# Substitutions in an antibody Fv against ThiS

ThiS is a small bacterial sulfur carrier protein. The site runs from an exposed patch of strands and loops to its glycine-rich C-terminal tail.

Target sequence: MQIVVNAEQLQLEKEMTLEAFIREKGINPLTIAIEYNYTIVKKEVWSTITLCEGDNLEIVTFVGGGK

Starting Fv: VH: QVQLPESGPRLVKPSETLSLTCSVSGESIETSLATWTWIRQHPGKGLEWIGNINIIEQTYYSPSLKTRLTISIDTSKNQFYLRLNSATAADTAVYYCARIKVGKEGYRAVPLGMDVWGQGTTVTVSS VL: DIVMTQSPLSLPVTPGEPASISCRSSQSLLDSKGNNYLDWYLQKPGQSPQLLIYLASNRASGVPDRFSGSGSGTYFTLKISRVEAEDVGVYYCMQSFELPYTFGQGTKVEIK

The two are predicted to dock like this:
Amino acid sequence: MQIVVNAEQLQLEKEMTLEAFIREKGINPLTIAIEYNYTIVKKEVWSTITLCEGDNLEIVTFVGGGK
Amino acid sequence: QVQLPESGPRLVKPSETLSLTCSVSGESIETSLATWTWIRQHPGKGLEWIGNINIIEQTYYSPSLKTRLTISIDTSKNQFYLRLNSATAADTAVYYCARIKVGKEGYRAVPLGMDVWGQGTTVTVSS
Amino acid sequence: DIVMTQSPLSLPVTPGEPASISCRSSQSLLDSKGNNYLDWYLQKPGQSPQLLIYLASNRASGVPDRFSGSGSGTYFTLKISRVEAEDVGVYYCMQSFELPYTFGQGTKVEIK
């Protein structure tokens, strides 16, 4: 199935939760905010969200400055 | 349109805590990836960055103030706050809150300018 | 900390003429992707600062096209192609490349 992450299409080979997706990407969950289908979703609910065809994710890591 | 009025006491006694509130209207902090910031301006001087807070409650503080400074956020009230402990006359300034717009580079949130500012509030620290 | 130095500190202008303000940083503001983390702000008399330019050369929403920014690395310029009376105030550059964010000392633009 395909989802969109930061405006790029991504093919998922298996069904997974948002929590599992972030873990598979190796992203530190304490440093990011996620918009799931245009709504910010807190880390506590990521395990309850199953990614579906056409879902949109906006993922950002806060670093403070441009460096 | 987003507005950021600052509020709090205009006169603070030395050694007391300087406390300010930035009330955000026209945008929900809870649904925003923007970064929220405090800036001050001493009488007759230029602008000084104080610190930032974002939606995941990461804070960044100016090194000159960090031992006395707390910035916090309350999404249910759509507000963020400045606390500066042990105030001195050197803390007399106009205080601004502002929104930092962020952009994305890969997964990184990068600053795209302080695009909305409050009207500013004057705080005097004096006996 | 990155030191931001503006020149000139005072700039008398005649309406209708061009104006130019420079800003120099003690370290490069350029990232590996080609972005320069340099903003320009205008503080009109009795007002809060307002964003004019971000990332060295991008005009903020609602900013007239007579304002333009240029430069890279450690040297940046704000130009006003034709000054209007409403452009008076203090102009600040600021770097957002690394924390703490730092401002230049300001350039006071006034009619004369």

All structures and binding effects here are computed, and none has been tested experimentally. Numbering is sequential along each chain, and residues without a VH or VL label belong to ThiS.

Initially, the VH loops cover Ile40, Val60 and Phe62, while VL holds the tail from Gly64 to Lys67. Each mutant is compared with its parent, the best design so far.

## VH Ser32 to Thr and VH Ala109 to Val

This mutant is predicted to bind better and becomes the parent. VH Val109 keeps alanine's contacts with Val60 and Phe62 and its backbone hydrogen bond to Thr61, adding packing against Thr61 and a backbone bond to Val63. VH 32 only grazes Ile40 either way. Valine, which suits extended backbones, is the likelier contributor, though it isn't tested alone.

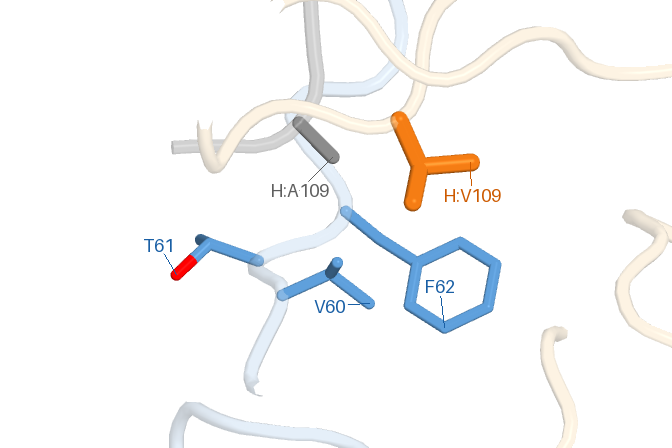
VH Ala109 to Val beside Val60, Thr61 and Phe62, with the old side chain gray, the new one orange and target residues blue. The close-ups each come from a single predicted structure, whose polar contacts are dashed; the description keeps to bonds found in a majority of the models.

## VL Tyr37 to Trp

Tryptophan is expected to make a stronger binder and is kept. Both rings lie against Gly66. Glycine leaves its backbone exposed, so the broader indole plausibly covers it better. Elsewhere, VH Lys104 regains a salt bridge to Glu58 that the previous mutant lost.

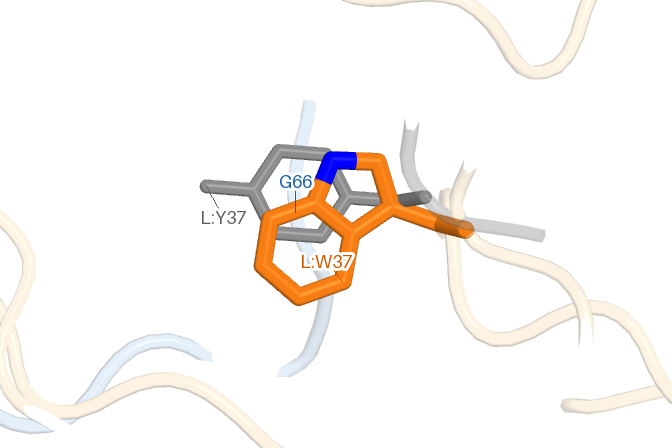
VL Tyr37 to Trp beside Gly66.

## VH Asn54 to Trp and VL Phe97 to Asp

Predicted binding is far worse, so the parent stays. VH Trp54 reaches beyond Phe62 to Ala33, Val60 and Thr61, but VH Leu33 and VH Ile55 lose Phe62, suggesting crowding. VL Asp97 retains the backbone bonds to Gly66 and Lys67 but loses the ring's packing against Lys67. Either change could be responsible.

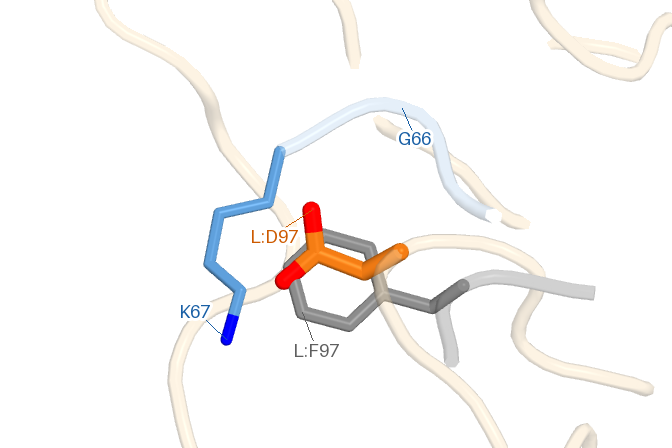
VL Phe97 to Asp near Gly66 and Lys67.

## VH Thr31 to Ser, VH Leu33 to Tyr and VL Phe97 to Tyr

By the model, this combination is less likely to bind, and it is dropped. VH Tyr33 keeps Ile40 and Phe62 while adding Val60 and a hydrogen bond to Glu35, and VL Tyr97 preserves phenylalanine's contacts. Against that, VH Ser31 loses a faint touch on Ile40, VH Ile55 also leaves Ile40, and VH Glu30 leaves Lys42. New contacts evidently don't guarantee a better fit.

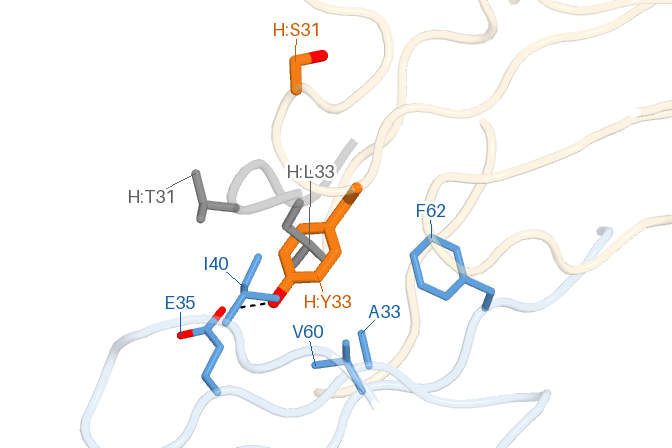
VH Leu33 to Tyr and VH Thr31 to Ser, with Glu35, Ile40, Val60 and Phe62.

## VL Trp37 to Glu and VL Ser96 to Leu

The pair is expected to be a much weaker binder and is discarded. VL Glu37 still touches Gly66, and VL Leu96 keeps serine's backbone bond to it. A carboxylate is probably a poor replacement for a flat ring here, although leucine's bulk may also matter.

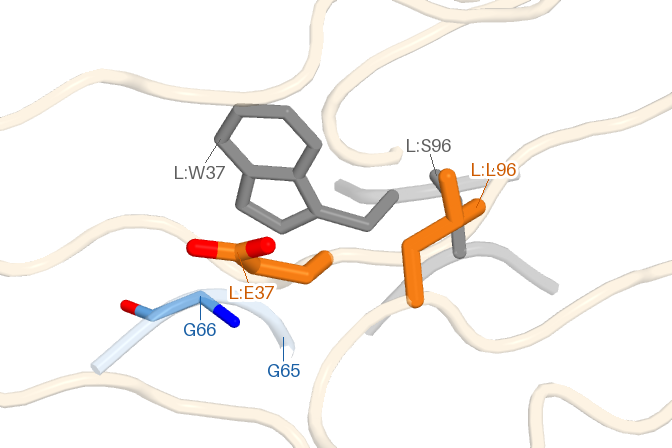
VL Ser96 to Leu and VL Trp37 to Glu around Gly65 and Gly66.

## VH Leu33 to Glu, VH Arg108 to Lys and VH Pro111 to Gly

This mutant is predicted to bind far worse, leaving the parent unchanged. VH Glu33 gives up hydrophobic contact with Ile40 and Phe62 and sits near the like-charged Glu35. VH Lys108 loses arginine's hydrogen bonds to the Gly66 and Lys67 backbone, and VH Gly111 loses proline's contact with Gly64 and Gly65. The costs can't be separated.

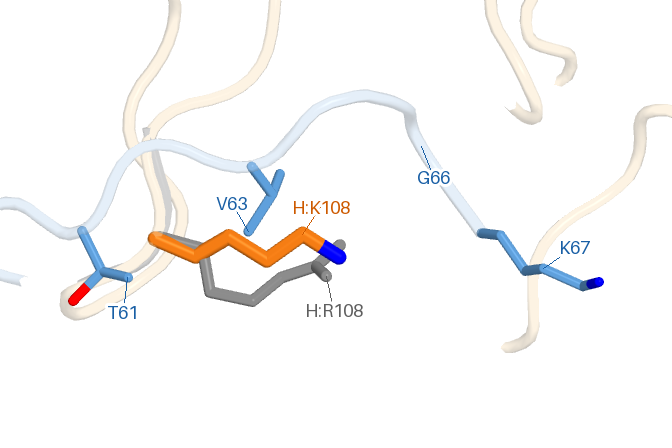
VH Arg108 to Lys near Val63, Gly66 and Lys67, with the parent overlaid on the mutant's pose.

## VH Ile56 to Ala and VL Phe97 to Trp

The model points to a weaker binder, and neither substitution is kept. VH Ile56 nestles against Thr31, Ile32, Ala33 and Phe62, whereas alanine merely brushes Leu30 and Ile32. VL Trp97 preserves its tail contacts and adds packing against Gly66, so the emptied hydrophobic patch looks the likelier cause.

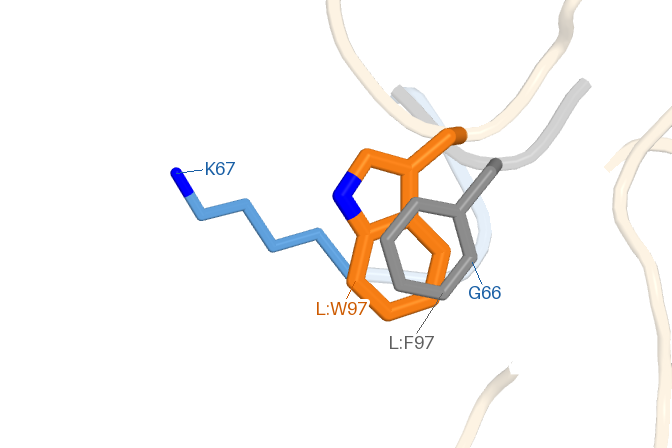
VL Phe97 to Trp beside Gly66 and Lys67.

## VH Thr32 to Ala and VL Tyr101 to Leu

This mutant is much less likely to bind, by the model, and is set aside. It has no reliable pose, so its contacts can't be read. In the parent, VH Thr32 is peripheral, while VL Tyr101 rests against Gly64 and hydrogen-bonds to its backbone. Leucine lacks both ring and hydroxyl, making it the stronger suspect.

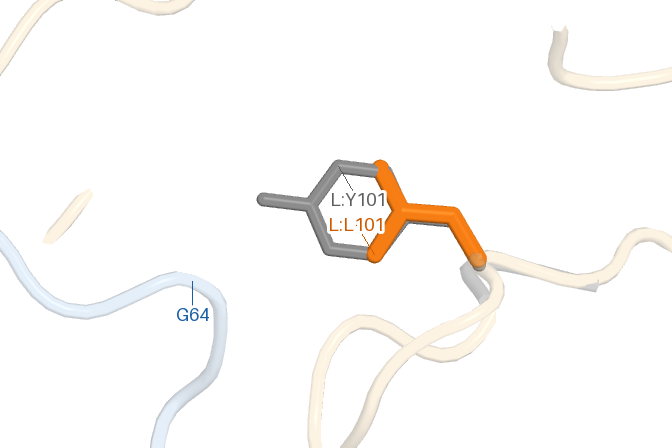
VL Tyr101 to Leu near Gly64, with the mutant overlaid on the parent's pose.

## VH Val110 to Met, VL Trp37 to Asn and VL Glu98 to Tyr

Far worse binding is predicted, and the parent stands. VH Met110 loses valine's contact with Val63, VL Asn37 leaves Gly66 and only skims Lys67, and VL Tyr98 cannot replace glutamate's salt bridge to Lys67. Together they appear to loosen the grip along the tail.

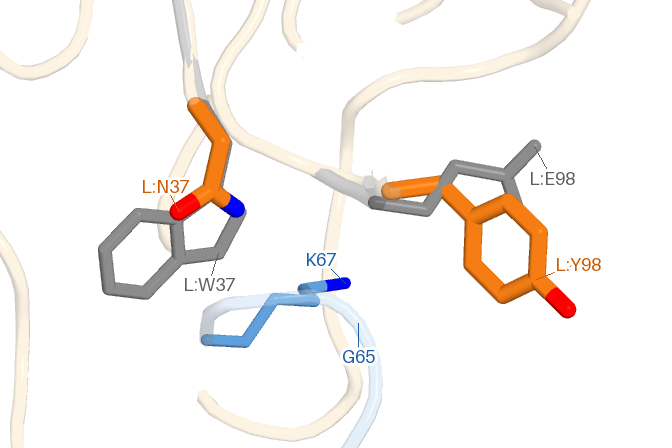
VL Glu98 to Tyr and VL Trp37 to Asn near Gly65 and Lys67, with the parent overlaid on the mutant's pose.

## VH Lys101 to Leu, VH Tyr107 to Lys and VH Arg108 to Lys

This mutant is expected to be a stronger binder and takes over as parent. VH Lys107 keeps the backbone bond to Thr61 but loses tyrosine's contacts with Asn6 and Val60. VH Lys108 still touches Val63 but sheds arginine's tail hydrogen bonds, which therefore seem dispensable. VH 101 makes no lasting target contact as either residue. The contacts don't explain the gain.

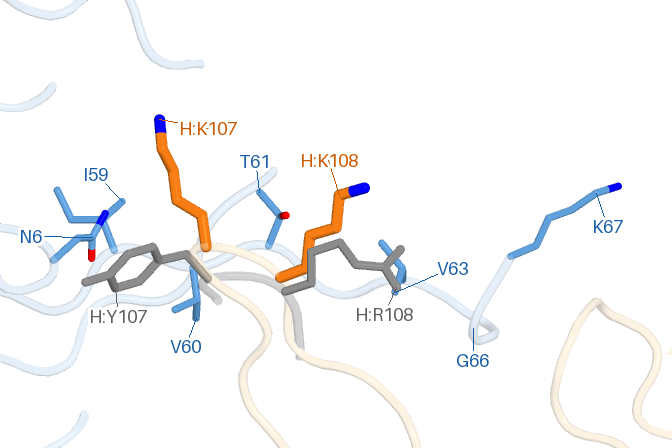
VH Tyr107 to Lys and VH Arg108 to Lys, with Asn6, Val60, Thr61, Val63, Gly66 and Lys67.

## VH Lys104 to Asp

Aspartate is predicted to bind far worse and is rejected, with no dependable pose emerging. The parent's lysine forms a salt bridge with Glu35, and in some earlier designs with Glu58. Reversing its charge presumably turns attraction to this acidic patch into repulsion.

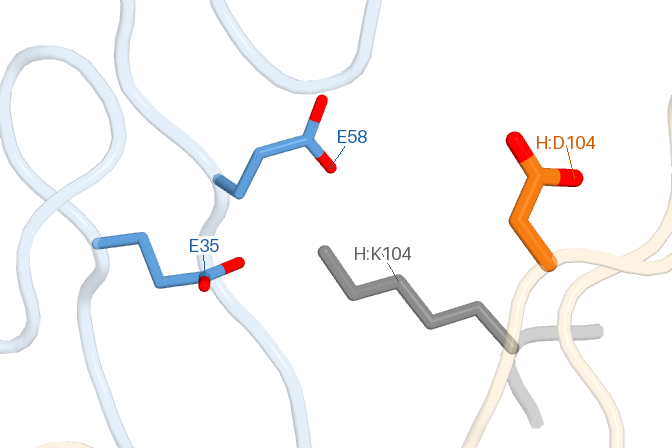
VH Lys104 to Asp near Glu35 and Glu58, with the mutant overlaid on the parent's pose.

## VL Asp31 to Val and VL Trp37 to Ile

A weaker binder is expected, so both are dropped. VL Val31 trades a faint contact with Gly66 for packing against Lys67. VL Ile37 still meets Gly66, but VL Phe97 no longer does. This fits a preference for a flat ring at VL 37, though the valine may share the blame.

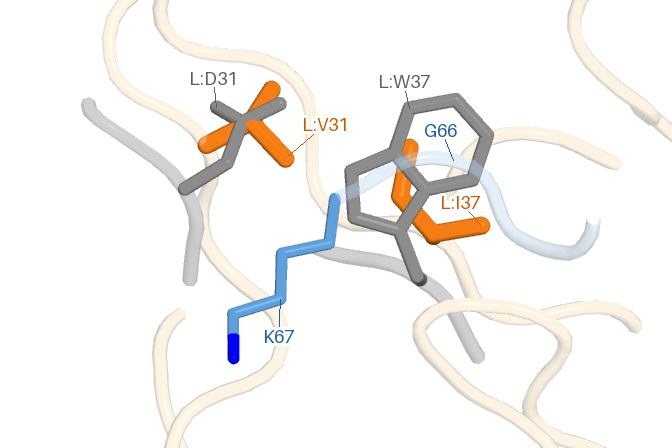
VL Asp31 to Val and VL Trp37 to Ile beside Gly66 and Lys67.

## VH Ala34 to Phe and VL Phe97 to Tyr

By the model, this pair is more likely to bind, and it becomes the parent. VL Tyr97 has the same backbone bonds and packing with Gly66 and Lys67 as phenylalanine. VH Phe34 loses alanine's light touch on Phe62, while VH Lys107 picks up Asn6. No contact clearly explains the gain, and VL Tyr97 also appeared in a losing mutant, so it can't be credited alone.

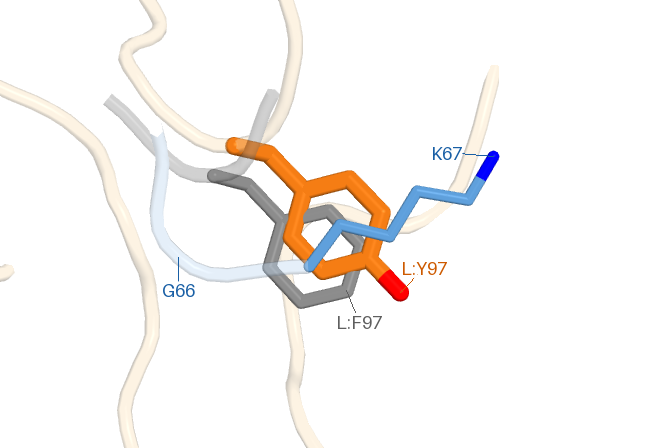
VL Phe97 to Tyr beside Gly66 and Lys67.

## VH Gln58 to Ile and VH Val109 to Ala

The prediction is for much worse binding, and the parent is retained. VH Ala109 keeps the backbone bonds to Thr61 and Val63 but loses Val60. VH 58, already marginal, loses light contacts with Thr31 and Phe62. The result agrees with the earlier gain on introducing valine, although again a second substitution is present.

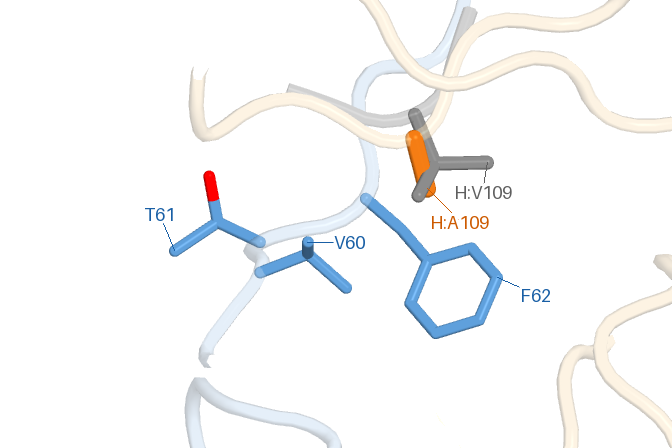
VH Val109 to Ala beside Val60, Thr61 and Phe62.

## VH Thr32 to Leu, VH Pro111 to Ala and VL Leu99 to Tyr

This mutant is expected to be a far weaker binder and is not kept. VH Ala111 gains a backbone bond to Val63 but loses Gly65. VL Tyr99 touches Gly64 as leucine did, yet VH Tyr60 and VL Tyr101 lose their packing there, perhaps displaced by the new ring. VH 32 still only grazes Ile40.

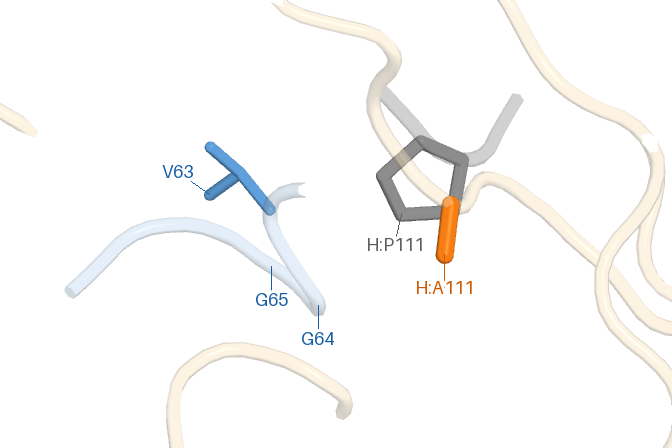
VH Pro111 to Ala beside Val63, Gly64 and Gly65.

## The resulting Fv

The best design carries VH Thr32, Phe34, Leu101, Lys107, Lys108 and Val109, plus VL Trp37 and Tyr97. It is predicted to bind far better than the start, with a confidently modelled interface.

Final sequence: VH: QVQLPESGPRLVKPSETLSLTCSVSGESIETTLFTWTWIRQHPGKGLEWIGNINIIEQTYYSPSLKTRLTISIDTSKNQFYLRLNSATAADTAVYYCARILVGKEGKKVVPLGMDVWGQGTTVTVSS VL: DIVMTQSPLSLPVTPGEPASISCRSSQSLLDSKGNNWLDWYLQKPGQSPQLLIYLASNRASGVPDRFSGSGSGTYFTLKISRVEAEDVGVYYCMQSYELPYTFGQGTKVEIK

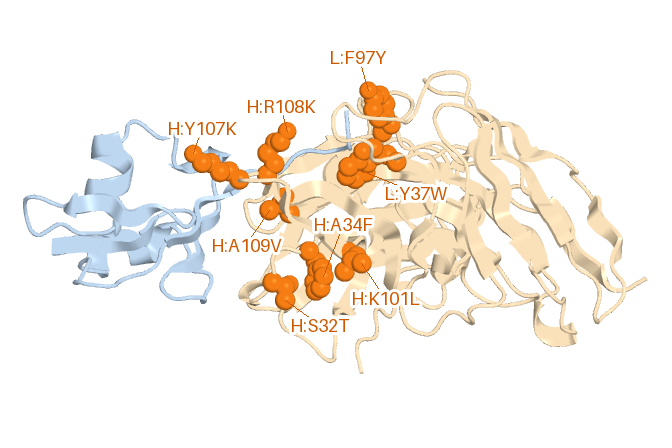
The final complex, with ThiS pale blue, the Fv pale orange and side chains that differ from the start as orange spheres.

## What ThiS wants from a binder

The predictions favor backbone pairing with Thr61 and Val63, with valine at VH 109 covering Val60 and Phe62. Nearby, they favor aliphatic side chains at VH 33 and VH 56, a small residue at VH 54, and a positive charge at VH 104 facing Glu35 and Glu58.

Along the tail, they favor rings against the exposed backbone: tryptophan at VL 37, an aromatic at VL 97, tyrosine at VL 101 and proline at VH 111. Glutamate at VL 98 complements Lys67.

The models argue against acidic residues near Glu35, shrinking hydrophobic contacts, and crowding Phe62 or Gly64. Only the preferences at VH 104 and VL 37 have support from single substitutions; the rest are inferred from combinations.